# Antibody substitutions against a phage terminase small subunit

The target is a putative P27 family phage terminase small subunit from Bacillales.

Target sequence: MAHEYKPKNIRKKAAKDVFYTLANELEKVNKLNDKTYLIINNFALLEQIKLDLIDDIRARGVVELFKNGSQEMMRDNKSVDKVMNTIERQRRLLAELRLTPASEREIVGMVATVEESDEFEKY

Starting antibody Fv, numbered sequentially along each chain: VH: QVQLVQSGAEVKKPGASVKVSCKGSGYTFTDLNIHWVRQAPGQRLEWIGEIDPRMRVTYYNQKFKGRVTLTVDISASTAYMELSSLRSEDTAVYYCARDSDTGSFNWGIGVWGQGTLVTVSS VL: DVVMTQSPLSLPVTPGEPASISCRSSQSVLLNGFNTFLNWYLQKPGQSPQLLIYGASNRFSGVPDRFSGSGSGTDFTLKISRVEAEDVGVYYCMQDRFIPYTFGQGTKVEIK

This is the structural model for those sequences.
């Protein structure tokens, strides 16, 4: 793993796993550099934020009681919209790395090539 | 209150090994990396390496690679630095320190232990 | 390794007067034009280092506002607007962009 390419501001195991997975895949194809590092770190940070937002939704539900003076009403938990925004931002970050389903072919192909070289005799 | 408490001073002969402990308290131990930094008499601070206690990923200063091993015991909230094949120039105060928790890229090492003097003499 | 060079190495000061410490890195510690990986520490006599400034200019929690940091790329400055007796010790700059992370030589600040 490159010395300066380590997760920053990321605490959750699941988010760190995502960082290291992306870093390892980029390193395999010699695409791990300063720019791609910031992208995968932002991706992992968004993963951490998304997990926290999902925890809030699990605790409060997708709708919440809202009080405005003496009035009470049900409204959407704002964390639901934030999760959707986070997912979309993550998709855009993957597209910049060519790791979305449409742009992922090069990375997946190289991973499949490594697995095939390890298990080539079995096919 | 965040604290890092280190093991006591050690006197070693050349060729021996030393293992310094660093117990963290007042925070979730696995949330933040532990660094090891040393200071020889009259010299600048020197970064040895760091460990991510959650993932057990380590980063080493190449100067020490092959002689230093960083480990953690998560259940004891304790980090360890082991330095082998000691030489007289390894005489220094060894600090553990934790990433700052600023919310920005965890820039800077924030919380430091009290230091552990390791003396290597014949 | 990134070499960090401080100036001056010794800085006698009169309480109440300003002090300024320079730090130069042998290569830029700025990542992608935005993030600066430059920190300042104070080691008071008999104590462990303590973080003063991170990211070149951000005061760490609890650090008095008489401490300020500035600089770009390779040239950095720590200023103390009005030195107090408790500010004596050795000041270090440190870069944490490139492994190994490296410290300057230290600047010893003492009361004249």
């Amino acid at each position: 793993m490159a010395h300066e390419y380590k997760p920053k501001n990321i605490r959750k195991k699941a988010a760190k796993d995502v960082f290291y997975t992306l870093a390892n895949e980029l390193e395999k194809v010699n695409k791990l550099n300063d720019k791609t590092y910031l992208i995968i770190n932002n991706f992992a940070l968004l993963e951490q934020i998304k997990l926290d937002l999902i925890d809030d939704i699990r605790a409060r539900g997708v709708v919440e009681l809202f009080k405005n003076g003496s009035q009470e009403m049900m409204r959407d938990n704002k964390s639901v919209d934030k999760v959707m925004n986070t997912i979309e931002r993550q998709r855009r970050l993957l597209a910049e790395l060519r790791l979305t389903p449409a742009s992922e072919r090069e990375i997946v192909g190289m991973v499949a090539t490594v697995e095939e070289s390890d298990e080539f005799e079995k096919y | 209150q965040v604290q890092l408490v280190q093991s006591g001073a050690e006197v070693k002969k050349p060729g021996a090994s030393v293992k310094v402990s660093c117990k963290g308290s007042g925070y979730t131990f696995t949330d933040l990396n532990i660094h090891w930094v040393r200071q020889a008499p009259g010299q600048r601070l020197e970064w040895i390496g760091e460990i991510d206690p959650r993932m057990r990923v380590t980063y080493y200063n190449q100067k020490f690679k092959g002689r230093v091993t960083l480990t953690v015991d998560i259940s004891a909230s304790t980090a360890y630095m082991e330095l082998s094949s000691l030489r007289s120039e390894d005489t220094a105060v060894y600090y553990c320190a934790r990433d700052s928790d600023t919310g920005s890229f965890n820039w800077g090492i924030g919380v430091w232990g009290q230091g552990t003097l390791v003396t290597v003499s014949s | 390794d990134v070499v960090m060079t401080q100036s001056p190495l010794s800085l006698p000061v009169t309480p109440g007067e300003p002090a300024s410490i320079s730090c130069r890195s042998s290569q830029s510690v700025l990542l992608n034009g935005f993030n600066t990986f430059l920190n300042w520490y104070l080691q008071k006599p008999g104590q462990s280092p303590q973080l003063l400034i991170y990211g070149a200019s951000n005061r760490f929690s609890g650090v008095p506002d008489r401490f300020s940091g500035s600089g770009s790329g390779t040239d950095f400055t720590l200023k103390i607007s009005r030195v107090e007796a408790e500010d004596v010790g050795v000041y270090y700059c440190m870069q944490d962009r490139f492994i190994p992370y490296t410290f300057g030589q230290g600047t010893k600040v003492e009361i004249k």

All structures and binding effects described here are computed predictions, not laboratory measurements.

Mutant 1. The starting design is the first baseline, and it receives heavy-chain D52→W and light-chain L31→I. D52 forms a salt bridge with target K16, while L31 rests against target D34 and Y37. The predicted interaction suffers badly, and the baseline stays. No reliable pose emerges to show new contacts. Replacing a paired charge with a bulky ring is a plausible cause, but the two substitutions cannot be separated.

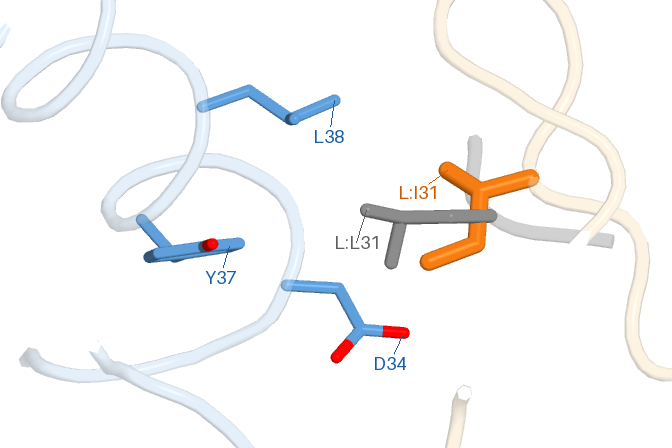
Light-chain L31→I, overlaid on the earlier pose, with the old side chain in gray, the new one in orange, and target D34, Y37 and L38 in blue. In every panel, a dashed line is a polar contact in that particular model; some don't hold up in repeat predictions, and the text doesn't count them.

Mutant 2. Heavy-chain W107→N changes a CDR-H3 residue that has no consistent contact with the target. The computed outcome is a gain in binding, and this becomes the baseline. N107 only grazes target K8, so the contacts explain little. A small polar side chain may suit the space near that lysine better than a large ring does.

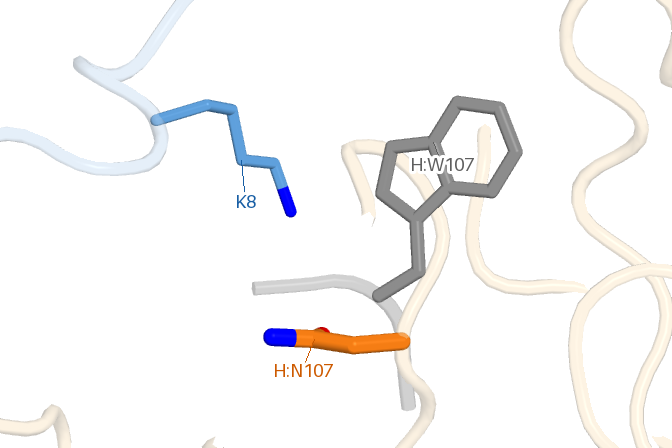
Heavy-chain W107→N beside target K8.

Mutant 3. Heavy-chain G103→K comes with light-chain Q27→M and F98→M. The backbone of G103 hydrogen-bonds to target N9, Q27 touches target M1, and F98 touches target M1 and H3. Modelled binding is about level with the baseline, which is kept. K103 preserves the backbone bond, while neither methionine holds a steady contact. This suggests that the lost packing at the target's N-terminus matters little, though opposing effects could be cancelling.

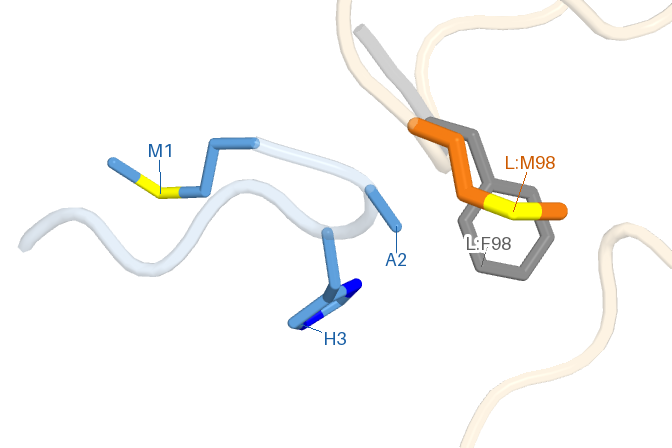
Light-chain F98→M with target M1, A2 and H3.

Mutant 4. Light-chain F34→E and Y101→E replace two aromatic residues with acids. F34 makes no lasting target contact, and Y101 just brushes target K6. Given this pair, the model expects improved binding, and both join the baseline. E101 forms a salt bridge with K6 and packs against target E4 despite their like charges. E34 lightly touches target L38, and light-chain N32 loses its hydrogen bond to the backbone of target D34. The new salt bridge may contribute, but neither substitution is tested alone.

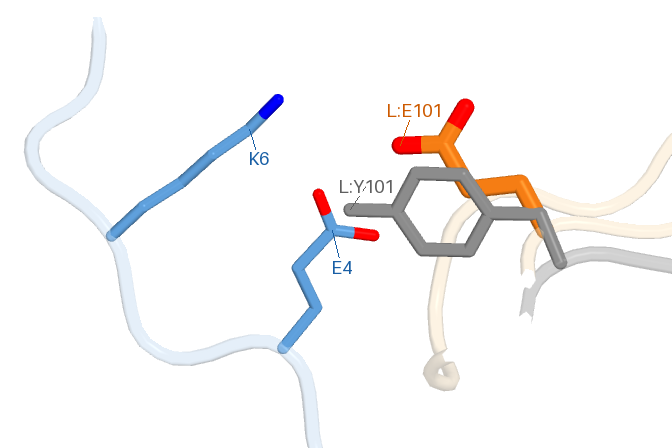
Light-chain Y101→E with target E4 and K6.

Mutant 5. This combines heavy-chain M55→L and G103→D with light-chain R97→K. M55 lies against target K13, K16, D17 and Y20, G103 bonds to target N9, and R97 engages target H3, E4 and D34. Applied to the baseline, the set is predicted to disfavor binding and is dropped. D103 keeps its backbone bond, and K97 keeps both the backbone bond to E4 and the salt bridge to D34. However, L55 no longer reaches D17, and K97 lacks the hydrogen bond to H3. Either loss could matter.

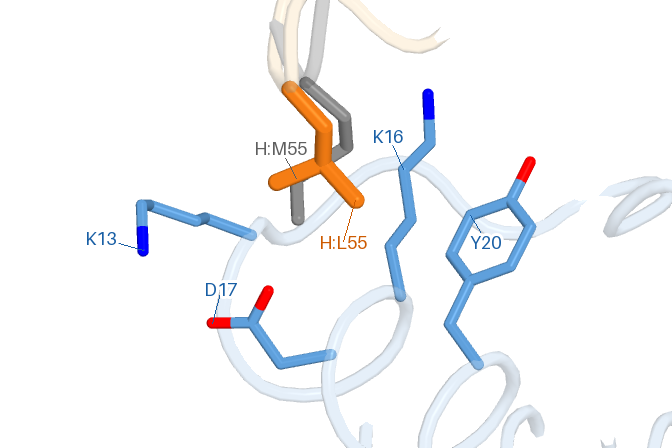
Heavy-chain M55→L with target K13, K16, D17 and Y20.

Mutant 6. Heavy-chain R54→Y alters a CDR-H2 residue that packs against target R11 and K13 and hydrogen-bonds to the R11 backbone. The substitution is expected to weaken the complex greatly, so the baseline stands. Y54 retains only the K13 contact. The rigid, bulky ring may fit this spot poorly, while offering nothing in return for the lost R11 contacts.

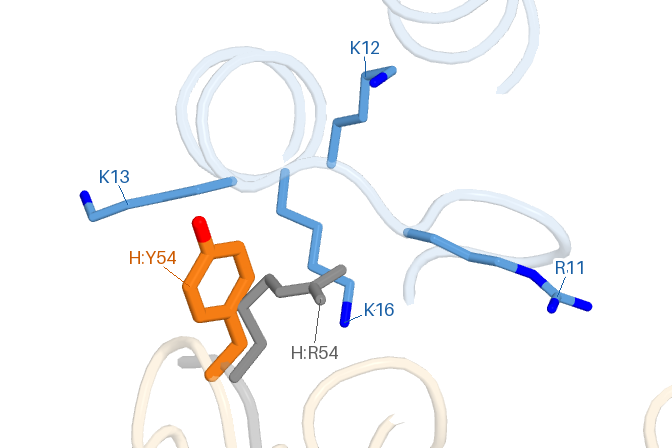
Heavy-chain R54→Y with target R11, K12, K13 and K16.

Mutant 7. Heavy-chain M55→K puts a positive charge where methionine meets the target helix at K13, K16, D17 and Y20. The modelled interaction suffers severely, and methionine stays. The mutant has no dependable pose. A reasonable inference is that this site needs an uncharged side chain to pack against the tyrosine ring and the lysines' carbon chains, and that those lysines also repel the added charge.

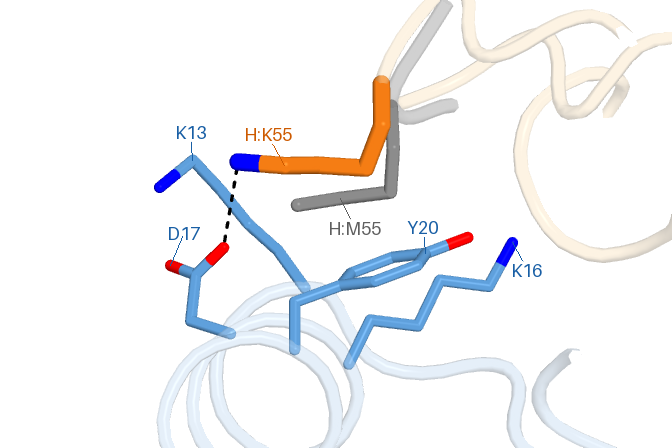
Heavy-chain M55→K with target K13, K16, D17 and Y20.

Mutant 8. Heavy-chain N33→E adds an acid in CDR-H1, where the asparagine makes only glancing contact with target K6. The predicted outcome is a large loss of binding, and the substitution is discarded. The complex cannot be placed with confidence, so the cause is unclear. Glutamate might crowd the site or repel heavy-chain E50, which pairs with K6. A nearby target lysine does not guarantee that an acid will help.

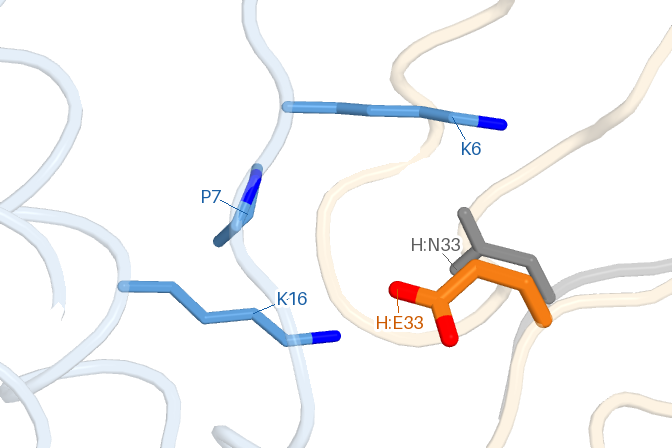
Heavy-chain N33→E with target K6, P7 and K16.

Mutant 9. Heavy-chain M55→E and S104→T accompany light-chain L31→I. M55 covers the target helix from K13 to Y20, S104 skims target N9, and L31 contacts target D34 and Y37. Computed binding falls far below the baseline, which remains in place, and there is no trustworthy pose to inspect. The result is consistent with heavy-chain position 55 disliking either charge. Yet L31→I also appears in mutant 1 and could share the blame, as could S104→T.

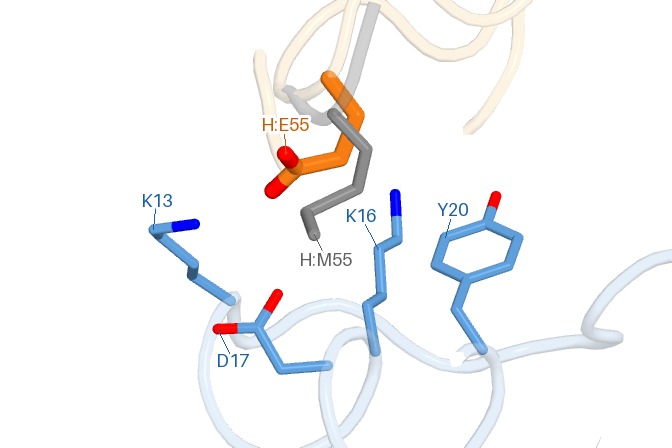
Heavy-chain M55→E with target K13, K16, D17 and Y20.

Mutant 10. Heavy-chain M55→W enlarges the residue on that same target helix, while light-chain E34→I and E101→F remove the acids added earlier. E34 grazes target L38, and E101 touches target E4 and pairs with K6. Given these changes, the model expects sharply diminished binding, and none is kept. No convincing pose is found. Tryptophan may be too large, and phenylalanine cannot form a salt bridge, but each substitution's share is unknown.

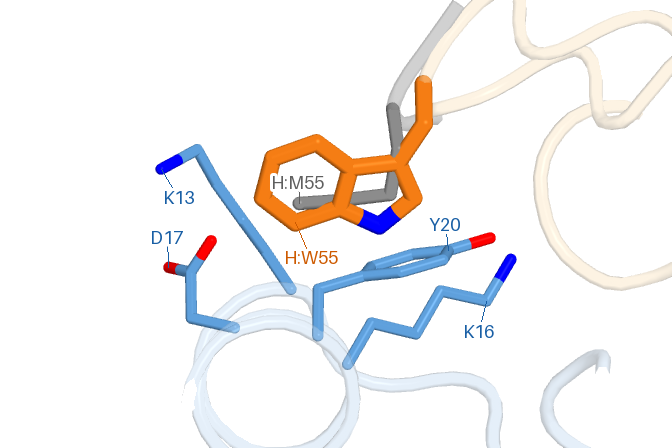
Heavy-chain M55→W with target K13, K16, D17 and Y20.

Mutant 11. Heavy-chain D101→W replaces the CDR-H3 acid that forms a salt bridge with target R11. Applied to the baseline, it disfavors predicted binding and is set aside. W101 does pack against target N9 and R11, but this added surface apparently fails to make up for the lost charge pair.

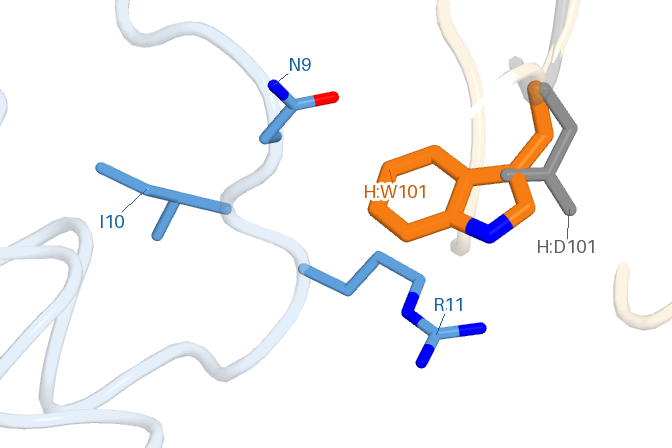
Heavy-chain D101→W with target N9, I10 and R11.

Mutant 12. Heavy-chain R54→L is combined with light-chain N35→Y and F37→L. R54 contacts target R11 and K13, N35 has no stable partner on the target, and F37 brushes target K8. Together they are expected to strengthen the complex, and all three enter the baseline. L54 touches only K13, Y35 settles against target L38, and L37 has no steady contact. Heavy-chain N107 also gains a hydrogen bond to K8, perhaps because the smaller L37 leaves room. That bond and the new hydrophobic packing may both help, though the credit belongs to the set.

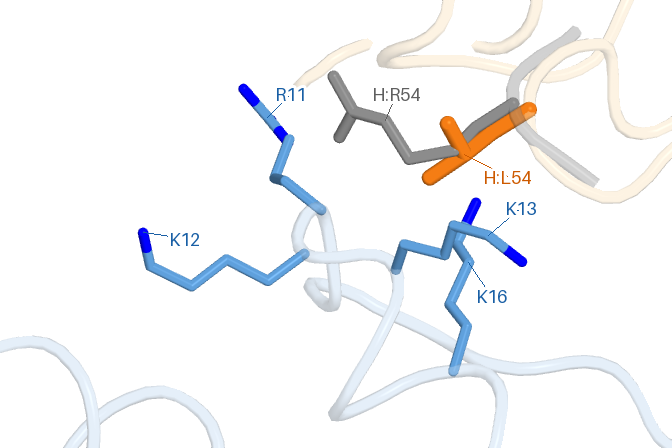
Heavy-chain R54→L with target R11, K12, K13 and K16.

Mutant 13. Heavy-chain Y59→W is paired with light-chain I99→R. Y59 rests on target K6, while I99 touches target E4 and shares a backbone hydrogen bond with target A2. The predicted interaction is essentially unaffected, so the baseline holds. W59 adds packing with target M1 and Y20 and bonds to the backbone of target H3. R99 bonds to the E4 backbone instead of A2 but brings its positive charge close to K6. Light-chain V2 and Q27 lose touch with M1, so gains and losses may simply balance.

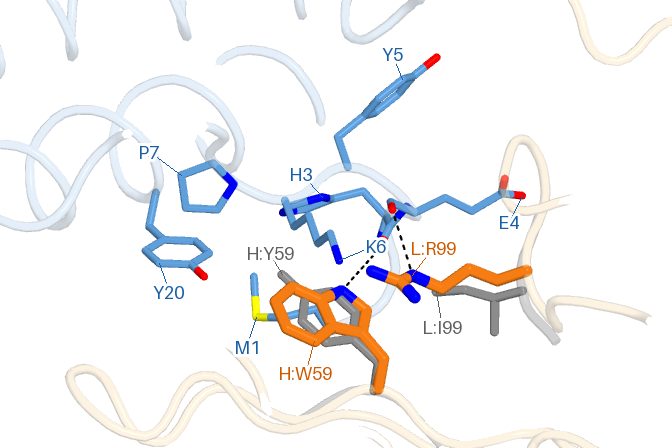
Heavy-chain Y59→W and light-chain I99→R with target M1, H3, E4, K6 and Y20.

Mutant 14. Heavy-chain D101→Q joins light-chain L31→W and I99→R. D101 pairs with target R11, L31 lies on target D34 and Y37, and I99 contacts target A2 and E4. Modelled binding shows a large loss relative to the baseline, and the set is rejected. W31 spreads across target H3, D34, Y37 and L38 and hydrogen-bonds to D34, while R99 forms a salt bridge with E4. But Q101 lets go of the target, and light-chain N32 loses its backbone bond to D34. As in mutant 11, the missing R11 salt bridge is a suspect, although it is not isolated here.

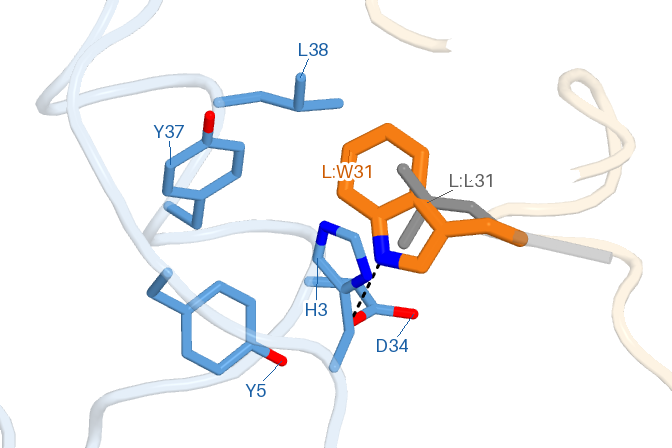
Light-chain L31→W with target H3, D34, Y37 and L38, the old binder overlaid on the new pose.

Mutant 15. Heavy-chain L54→N swaps the leucine lying against target K13 for a polar residue of similar size. The computed outcome is a loss of binding, so leucine stays. N54 still touches K13 and restores the hydrogen bond to the target R11 backbone. Elsewhere, heavy-chain S104 gains a backbone bond to target N9, but packing is lost at target N41 and M1. The R11 backbone bond thus seems not to be decisive, and a nonaromatic carbon chain against K13, which leucine and arginine both offer, may matter more.

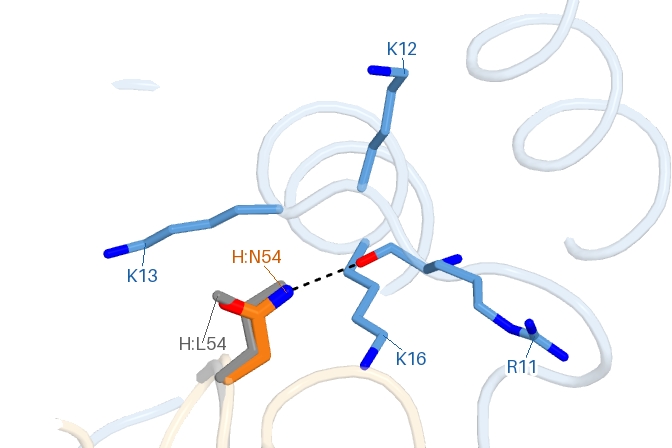
Heavy-chain L54→N with target R11, K12, K13 and K16, the old binder overlaid on the new pose.

Mutant 16. Light-chain N32→R lengthens a CDR-L1 residue that sits against target D34 and L38 and hydrogen-bonds to D34 through its backbone. Given this substitution, the model expects diminished binding, and the baseline is retained. R32 extends the packing to target K35 but loses the hydrogen bond and makes no salt bridge with D34. Light-chain E101 regains a salt bridge with target K6 that is absent from the current baseline. The compact asparagine probably lets the loop sit better against this helix.

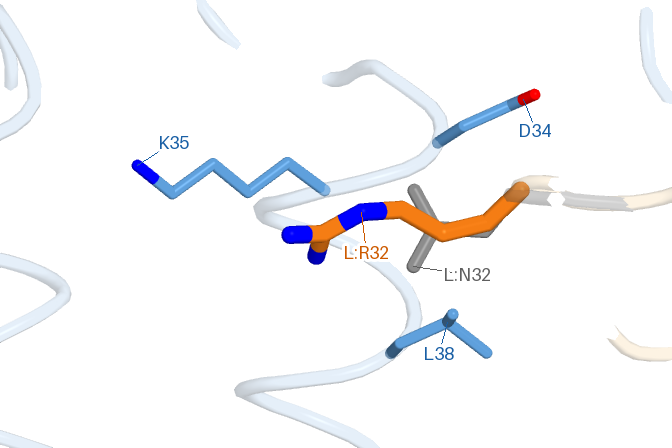
Light-chain N32→R with target D34, K35 and L38, the old binder overlaid on the new pose.

The best design overall is mutant 12, which carries heavy-chain R54→L and W107→N with light-chain F34→E, N35→Y, F37→L and Y101→E. It is predicted to bind far better than the start, and its interface is modelled with confidence.

Final sequence: VH: QVQLVQSGAEVKKPGASVKVSCKGSGYTFTDLNIHWVRQAPGQRLEWIGEIDPLMRVTYYNQKFKGRVTLTVDISASTAYMELSSLRSEDTAVYYCARDSDTGSFNNGIGVWGQGTLVTVSS VL: DVVMTQSPLSLPVTPGEPASISCRSSQSVLLNGEYTLLNWYLQKPGQSPQLLIYGASNRFSGVPDRFSGSGSGTDFTLKISRVEAEDVGVYYCMQDRFIPETFGQGTKVEIK

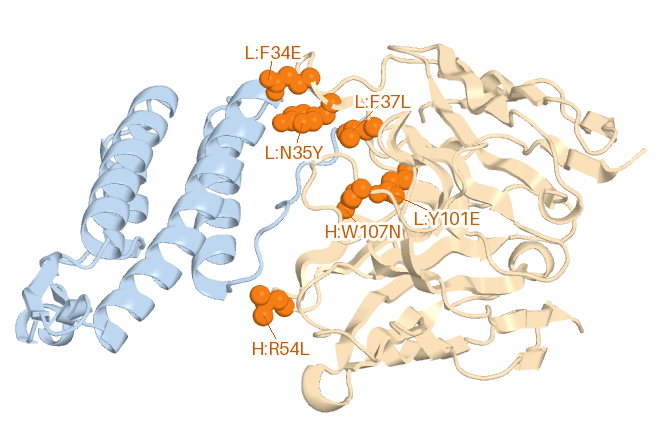
The whole final complex, with the target in pale blue, the binder in pale orange, and side chains that differ from the start as orange spheres.

The predictions favor a binder that meets this target's basic residues with well-placed acids: heavy-chain E50 and D99 at target K6, heavy-chain D31 and D101 at target R11, and heavy-chain D52 at target K16. Along the target helix from K13 to Y20, they favor nonaromatic hydrophobic side chains, namely heavy-chain L54 and especially M55. Near target K8, they prefer the small, polar heavy-chain N107 to tryptophan.

Around target Y37 and L38, the favored design supplies hydrophobic packing from heavy-chain F105 and light-chain L31 and Y35, while light-chain N32 and R97 hold target D34. Contacts at the target's extreme N-terminus appear more negotiable.

On the heavy chain, the predictions argue against lysine at 55, tyrosine or asparagine at 54, glutamate at 33, and giving up the acid at 101. On the light chain, they argue against arginine at 32. Larger side chains that touch more of the target are not favored when an existing salt bridge or hydrogen bond is the price.